The starting design was a nanobody that sat with all three of its CDR loops against its target, a periplasmic or secreted lipoprotein. Every complex described here was a computed model, and every outcome a prediction drawn from such models, not a measurement.

Target sequence: MRLPRNLSGQRLIYLLKIFGYQVTRQTGSHIRLTTLEMGEHHMTIPQHNALRVGTLSVILTDVAQHFQMSKEEVIEQLFKDEP

Starting nanobody, numbered sequentially along the chain: EVQLVESGGGLVQPGGSLRLSCAASGFTFKDYFMSWVRQAPGKGLEWIGRILVPGFTRYNPSLKSLVTISRDNSKNTLYLQMNSLRAEDTATYYCAREDINRQGIVEYSFDGIDYWGQGTTVTVSS

Co-folded model of the target and the binder:
């Protein structure tokens, strides 16, 4: 599966909830997410209307590492219902 | 309409094992976190654990060695496997659906539950 174009930071935050991530802090245009699933892990997501592909790729790699999954498996879980 | 129907309860001897099932309908089962909660006679609700959309599980630490939660998305069914049962595990066991849009982080709770089953009773007795 390919990475979606024009994915907003807010849409990504919503989709990441399937891994148990919840908003724990917001500072300006950046939102901190925390999950307790598979251990405690934190990330920061920029609230842009369209995330740069490189930024999205780094975030997905971080999720994949925490959950001991491949990046492709994370993409499949997050975007299986996207066009 | 959302329905959650538990089954598999009954009488079991101490040290025995039991698997509970929860049949789900009225929603896209594979897209929701699901959880189990129990209530012993005369006691409050006790959260057992939940299973996420990708299939990862998290348990109440006091029950972690007793239970395993699984799901079969092709059958819209949630399972609770219980082993080495004791008299104190006598309770009504509830299947529950969790709203993934909850705010905040809690270690374990049932606060995100938006629909409950009617429960199945497990009695552990000689």
């Amino acid at each position: 599966m390919r990475l979606p174009r024009n994915l907003s930071g807010q849409r990504l935050i919503y989709l990441l909830k399937i891994f148990g991530y919840q908003v724990t802090r917001q500072t300006g245009s950046h939102i901190r997410l925390t999950t307790l699933e598979m251990g405690e892990h934190h990330m920061t997501i920029p609230q842009h209307n369209a995330l740069r592909v490189g930024t999205l790729s780094v975030i997905l790699t971080d999720v994949a590492q925490h959950f001991q999954m491949s990046k492709e498996e994370v993409i499949e879980q997050l975007f299986k219902d996207e066009p | 309409e959302v329905q959650l129907v538990e089954s598999g309860g009954g009488l079991v001897q101490p040290g025995g094992s039991l698997r509970l099932s929860c049949a789900a309908s009225g929603f896209t089962f594979k897209d929701y976190f699901m959880s189990w909660v129990r209530q012993a006679p005369g006691k409050g609700l006790e959260w057992i654990g939940r299973i996420l959309v990708p299939g990862f599980t998290r348990y109440n630490p006091s029950l972690k060695s007793l239970v395993t939660i699984s799901r079969d998305n092709s059958k819209n069914t949630l399972y609770l496997q219980m082993n080495s049962l004791r008299a104190e595990d006598t309770a009504t066991y509830y299947c529950a659906r969790e709203d993934i849009n909850r705010q905040g982080i809690v270690e374990y709770s049932f606060d995100g539950i938006d629909y409950w089953g009617q429960g199945t009773t497990v009695t552990v007795s000689s």

In CDR2, L52, V53, P54 and F56 covered a hydrophobic patch formed by target I18, F19, M38, F67 and M69, while R50 and R58 formed salt bridges with target E37. In CDR1, F33 rested on target I18 and G20, and K30 paired with target D81, but like charges also met: K30 lay near target K80, and D31 near target D81. In CDR3, I100 touched target K17, and I105 lay across target Q22, T24, T34 and L36.

The first mutant, D31R/V53P, was predicted to bind far more strongly. Where aspartate had faced the negative charge of target D81, R31 lay along target Y14 and I18, hydrogen bonding to the tyrosine's side chain and backbone. P53 kept the valine's contact with target I18, and binder R58 lost its salt bridge. Relief of repulsion at position 31 was a plausible cause, although the mutations were not tested separately. This mutant became the working design.

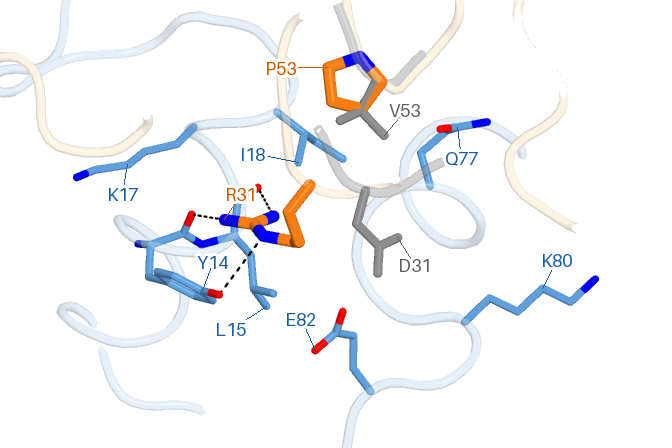
D31R/V53P is shown near target Y14, I18 and K80, with old side chains in gray, new ones in orange and target residues in blue. Throughout, dashed lines are the polar contacts of just the one model drawn; the text goes by what most predictions agree on, which may be fewer bonds.

With K30R/I100L, the modelled interaction became much stronger. K30 had been hydrogen bonded to the backbone of target K80; R30 instead lay against target D81 in a salt bridge, though still near K80's like charge. I100 had by now only grazed target K17, whereas L100 settled against it and made a backbone hydrogen bond to target Q22. Binder Q103 also gained hydrogen bonds to K17 and Q22 of the target. Either loop could have supplied the gain, and both mutations were carried forward.

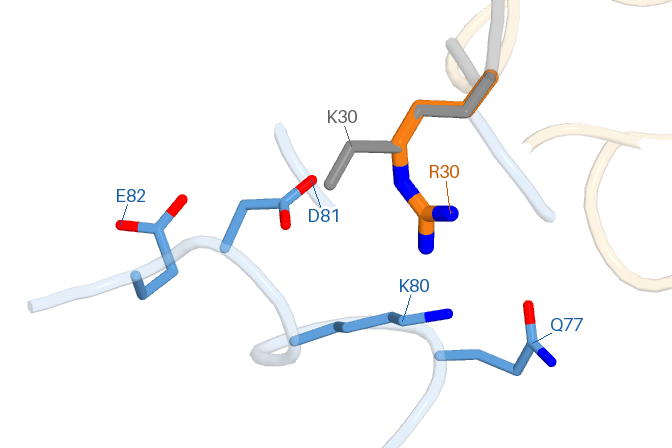
K30R is shown with target Q77, K80, D81 and E82.

G104R was predicted to be damaging. The backbone of this CDR3 glycine had been hydrogen bonded to the backbone of target L36, and arginine made no lasting contact in its place. Glycine can adopt conformations that are difficult for other residues, and the close approach may have required one. The working design was retained.

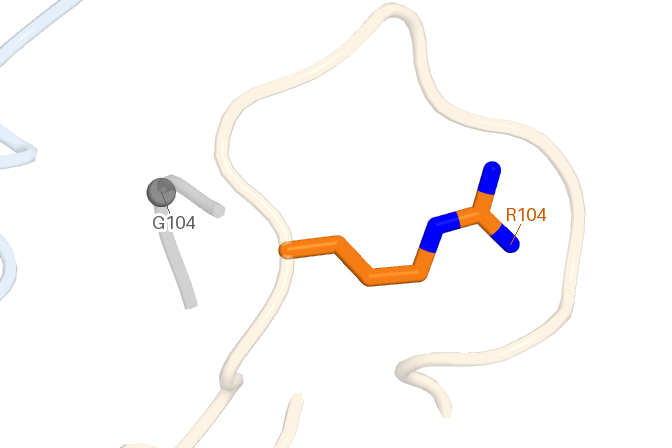
G104R is shown with the old binder laid onto the new pose and no target residue close enough to draw.

Predicted binding was far weaker for R31D/Q103N, which was set aside. R31, although near target R11, had rested on target Y14 and paired with target E82; aspartate merely brushed target I18. In CDR3, Q103 had bonded through its side chain to the backbone of target K17, and through its backbone to target Q22. Asparagine, a methylene shorter, held neither. Charge reversal and lost reach could both have contributed.

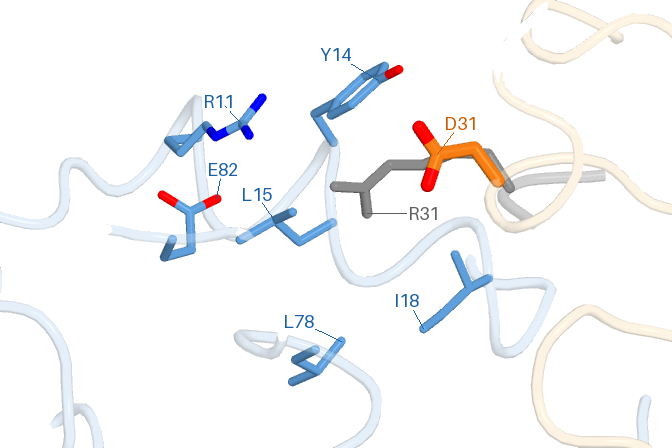
R31D is shown among target R11, Y14, I18 and E82.

P53I/G104R made the modelled interaction much weaker and was not kept. I53 exchanged the proline's contact with target I18 for contacts with target F19, M69 and Q77, while its neighbour P54 came off F19. R104 again lacked the bond to target L36. Because G104R had been unfavourable alone, the isoleucine's share of the loss was uncertain.

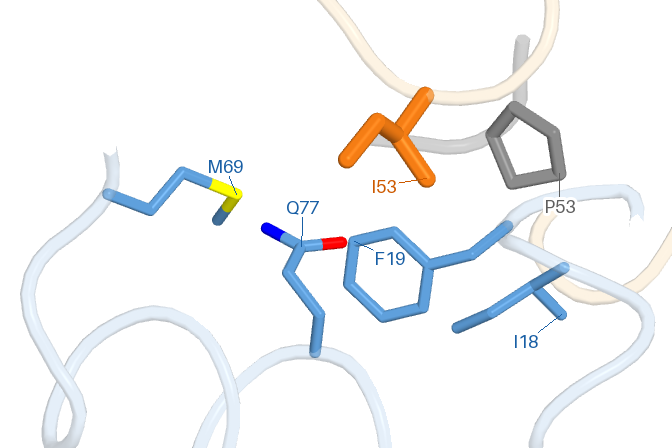
P53I is shown beside target I18, F19, M69 and Q77.

F56I was predicted to be tolerated, with binding about unchanged. The CDR2 phenylalanine had touched target M38, F67 and M69, and isoleucine retained M38 and F67. This part of the patch apparently accepted a smaller hydrophobic group in place of a ring. With nothing gained, the working design kept F56.

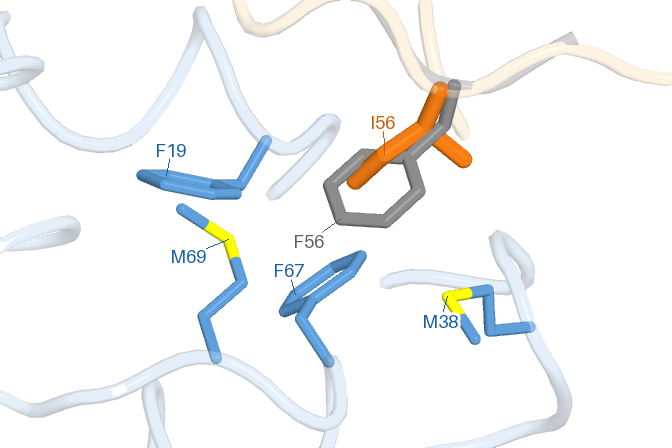
F56I is shown with target F19, M38, F67 and M69.

The mutation R50K was predicted to be advantageous. Lysine preserved the salt bridge from CDR2 to target E37, and binder L52 lost its contact with target F19. The more compact charged group may have fitted better beside the glutamate, but the contacts did not explain the improvement. K50 entered the working design.

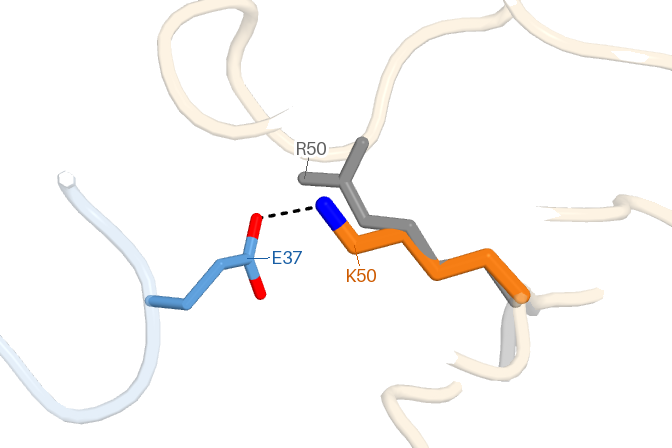
R50K is shown next to target E37.

For P54I/Q103P, predicted binding fell sharply. I54 kept the proline's contacts with target F19 and Q77 and added target F67. P103, however, only skimmed target Q22, losing the glutamine's hydrogen bonds, and the adjacent G104 lost its bond to target L36. Proline has no amide hydrogen and restricts the backbone, so disruption of CDR3 seemed the likelier cause. Neither mutation was adopted.

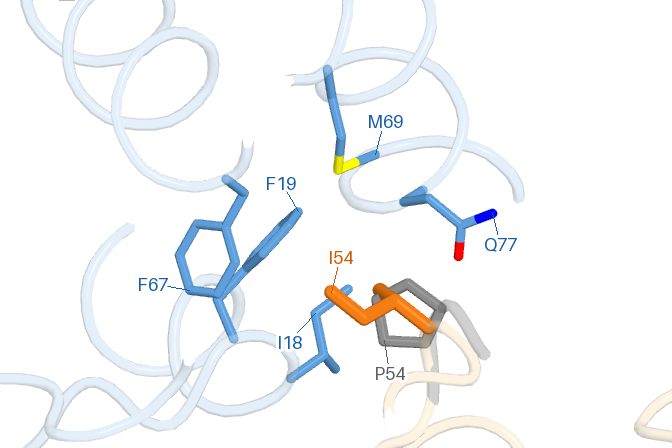
P54I is shown among target I18, F19, F67, M69 and Q77.

L100I/Q103P was predicted to be severely damaging and was discarded. Isoleucine preserved both the leucine's contact with target K17 and its backbone bond to target Q22. P103 had no stable contact, G104 again let go of target L36, and I105 came away from target Q22. The recurrence of this pattern with a different partner mutation pointed toward the proline, without isolating it.

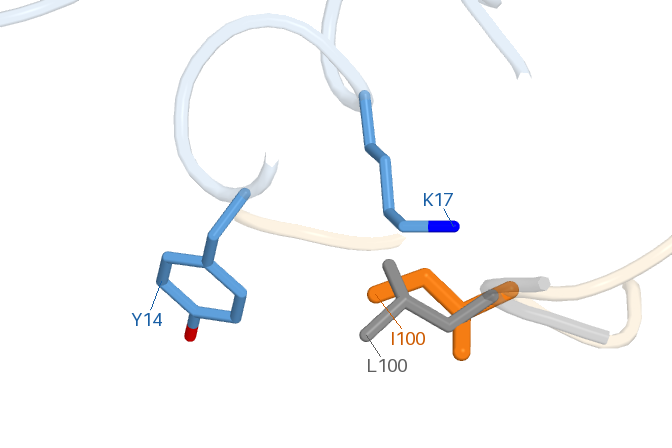
L100I is shown with target Y14 and K17.

The modelled interaction was far weaker with F33Y/P54Y. F33 had lain against target F19, G20 and E37; tyrosine added a hydrogen bond to the G20 backbone but left F19. Y54 stayed on target F19 and traded target Q77 for F67, which binder F56 no longer touched. Binder R31 also lost its hydrogen bond to target Y14. The larger side chains may have displaced their neighbours, and the working design stayed as it was.

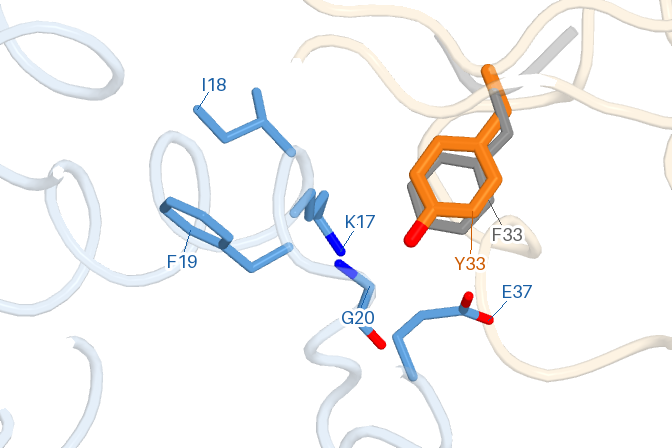
F33Y is shown near target I18, F19, G20 and E37.

G104Y greatly weakened predicted binding. Tyrosine found a surface on target T24, T34 and L36, but the glycine's backbone bond disappeared, along with the bonds from L100 to target Q22 and from Q103 to target K17. New side-chain contact apparently could not repay the loss of the loop's hydrogen bonds, and glycine was retained.

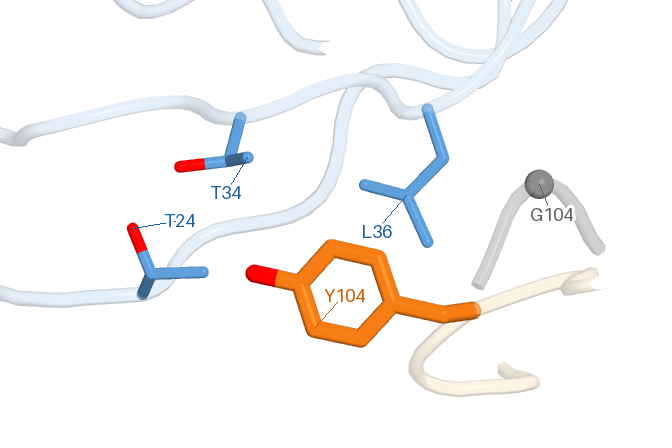
G104Y is shown with target T24, T34 and L36, the old binder laid onto the new pose.

R31K/R58L left predicted binding about the same. R31 had hydrogen bonded to target Y14 and lain against Y14, L15 and I18 of that helix, all of which lysine touched only lightly. Neither arginine nor leucine at binder position 58 had a persistent contact, and L52 regained target F19. The result suggested that positive charge at position 31, or simply the absence of an acid, mattered more than arginine's particular contacts. The working design was unchanged.

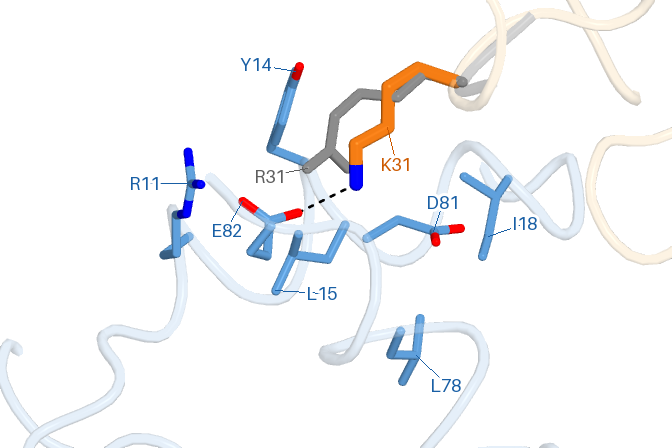
R31K is shown among target Y14, L15, I18, D81 and E82.

K50T was predicted to be highly damaging. Short, neutral threonine could not replace the lysine's salt bridge to target E37. The whole pose shifted, with R31 losing its hydrogen bond to target Y14 and F33 leaving target F19. Since both lysine and arginine had made the bridge, this single mutation implied that a long cationic side chain here helped to position the binder. K50 stayed.

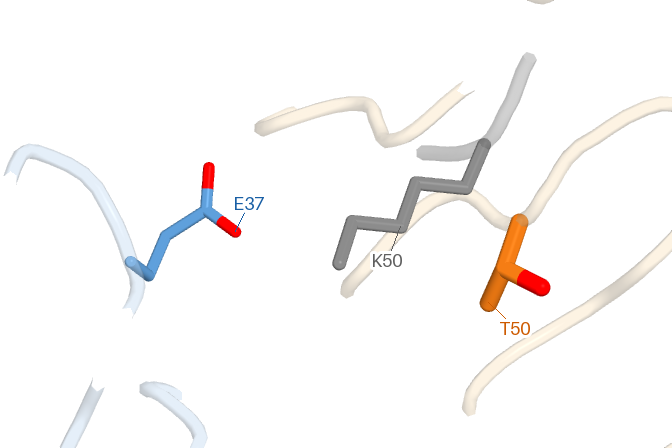
K50T is shown beside target E37.

With R31D/G104R, the modelled interaction weakened greatly. D31 gave up the arginine's hold on the target helix and sat near the like charge of target D81, while binder R30 no longer lay against that residue. R104 offered nothing in place of the bond to target L36. Both changes echoed earlier losses, and neither was kept.

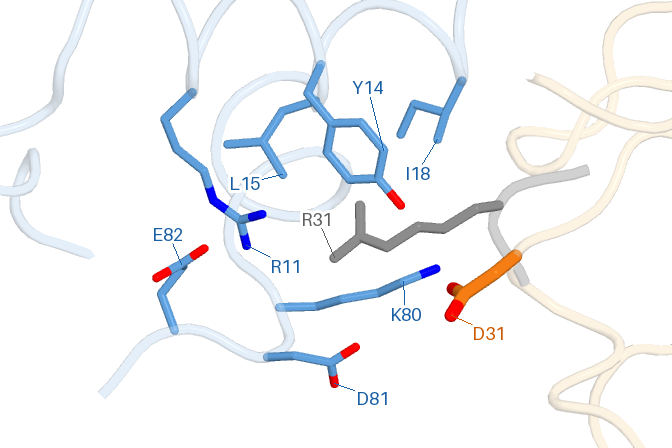
R31D is shown with target Y14, I18, K80, D81 and E82.

G104R alone, now in the working design that carried K50, gave far weaker predicted binding. Arginine only grazed target L36, where glycine had been hydrogen bonded, and Q103 lost its bonds to target K17 and Q22. A new salt bridge from binder R102 to target E37 evidently did not compensate, and the mutant was dropped.

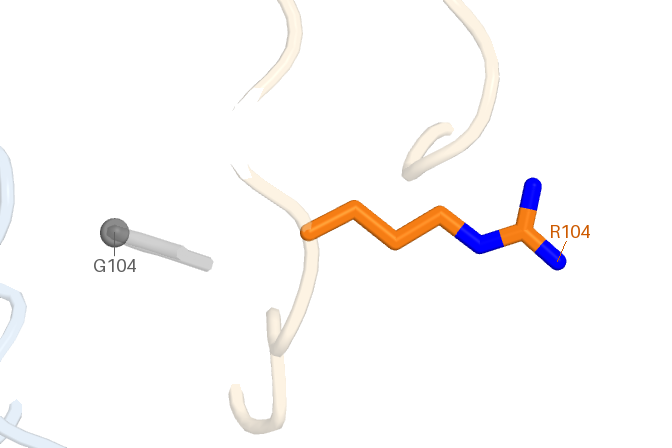
G104R is shown with the old binder superimposed on the new pose, no target residue lying near enough to be drawn.

P53L/G104R was predicted to be very damaging and was not adopted. The proline had rested on target I18 and the glycine had bonded to target L36, but the mutant could not be placed reliably on the target. No new contacts could therefore be interpreted, and the leucine's own effect remained unknown.

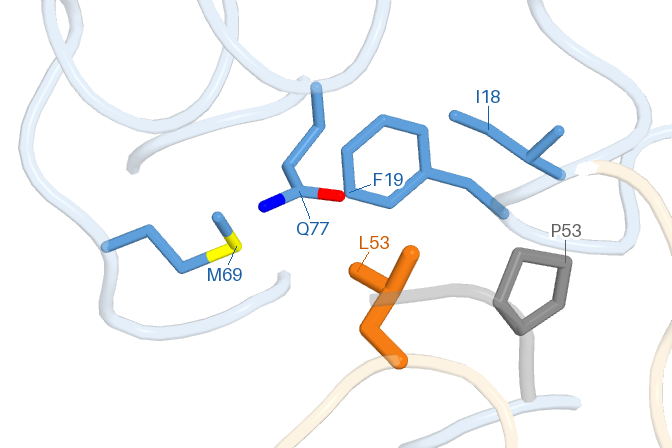
P53L is shown with target I18, F19, M69 and Q77.

Predicted binding was much weaker with F33E, so phenylalanine was retained. Its ring had covered target F19, G20 and E37, whereas glutamate made only glancing contact with target K17, G20 and Q22. The effects reached CDR3, where L100 lost its bond to target Q22 and N101 its bond to target K17. A carboxylate was probably ill suited to replace a nonpolar ring so near the acidic target E37.

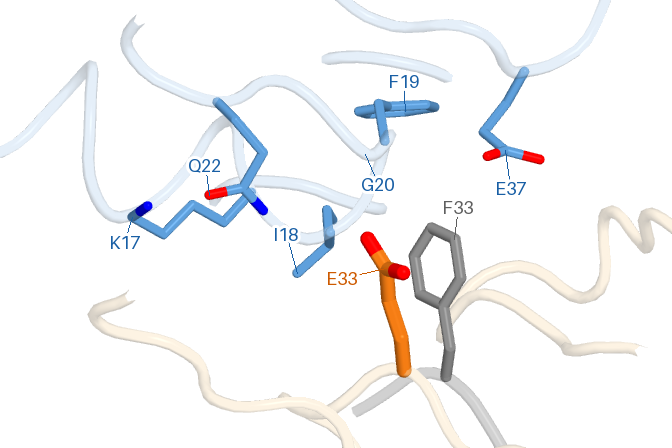
F33E is shown among target K17, F19, G20, Q22 and E37.

The best design overall carried K30R/D31R/R50K/V53P/I100L. Its interface was modelled with confidence, and its predicted binding was far stronger than that of the starting nanobody.

Final sequence: EVQLVESGGGLVQPGGSLRLSCAASGFTFRRYFMSWVRQAPGKGLEWIGKILPPGFTRYNPSLKSLVTISRDNSKNTLYLQMNSLRAEDTATYYCAREDLNRQGIVEYSFDGIDYWGQGTTVTVSS

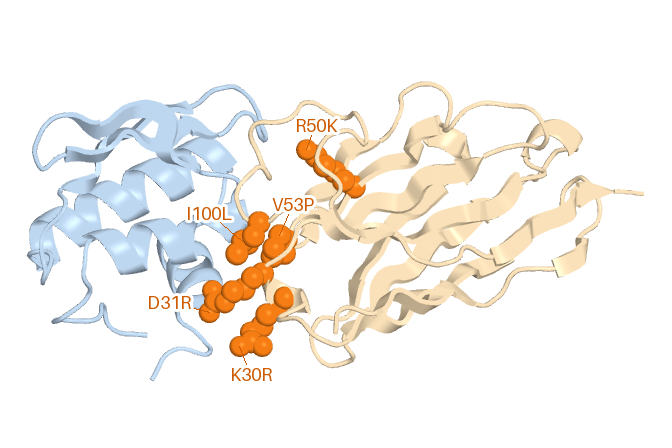
The whole final complex is shown with the target in pale blue, the binder in pale orange and the side chains that differ from the start as orange spheres.

Against this target, the predictions favored a hydrophobic centre flanked by positive charges and a hydrogen-bonded CDR3. Binder position 50 called for a cation that reached target E37, with lysine preferred to arginine. Basic residues also suited positions 30 and 31, near target D81 and Y14, although that evidence came from paired mutations. At the centre, the models favored phenylalanine at 33 and accepted either phenylalanine or isoleucine at 56. Prolines at 53 and 54 fitted against target I18 and F19, but were never varied alone. In CDR3, the favored combination was L100, Q103 and, most clearly, G104, whose backbones bonded to target Q22 or L36. The changes to avoid were an acid at 31 or 33, a short neutral residue at 50, a bulky side chain at 104 and, less certainly, proline or asparagine at 103 and paired tyrosines at 33 and 54.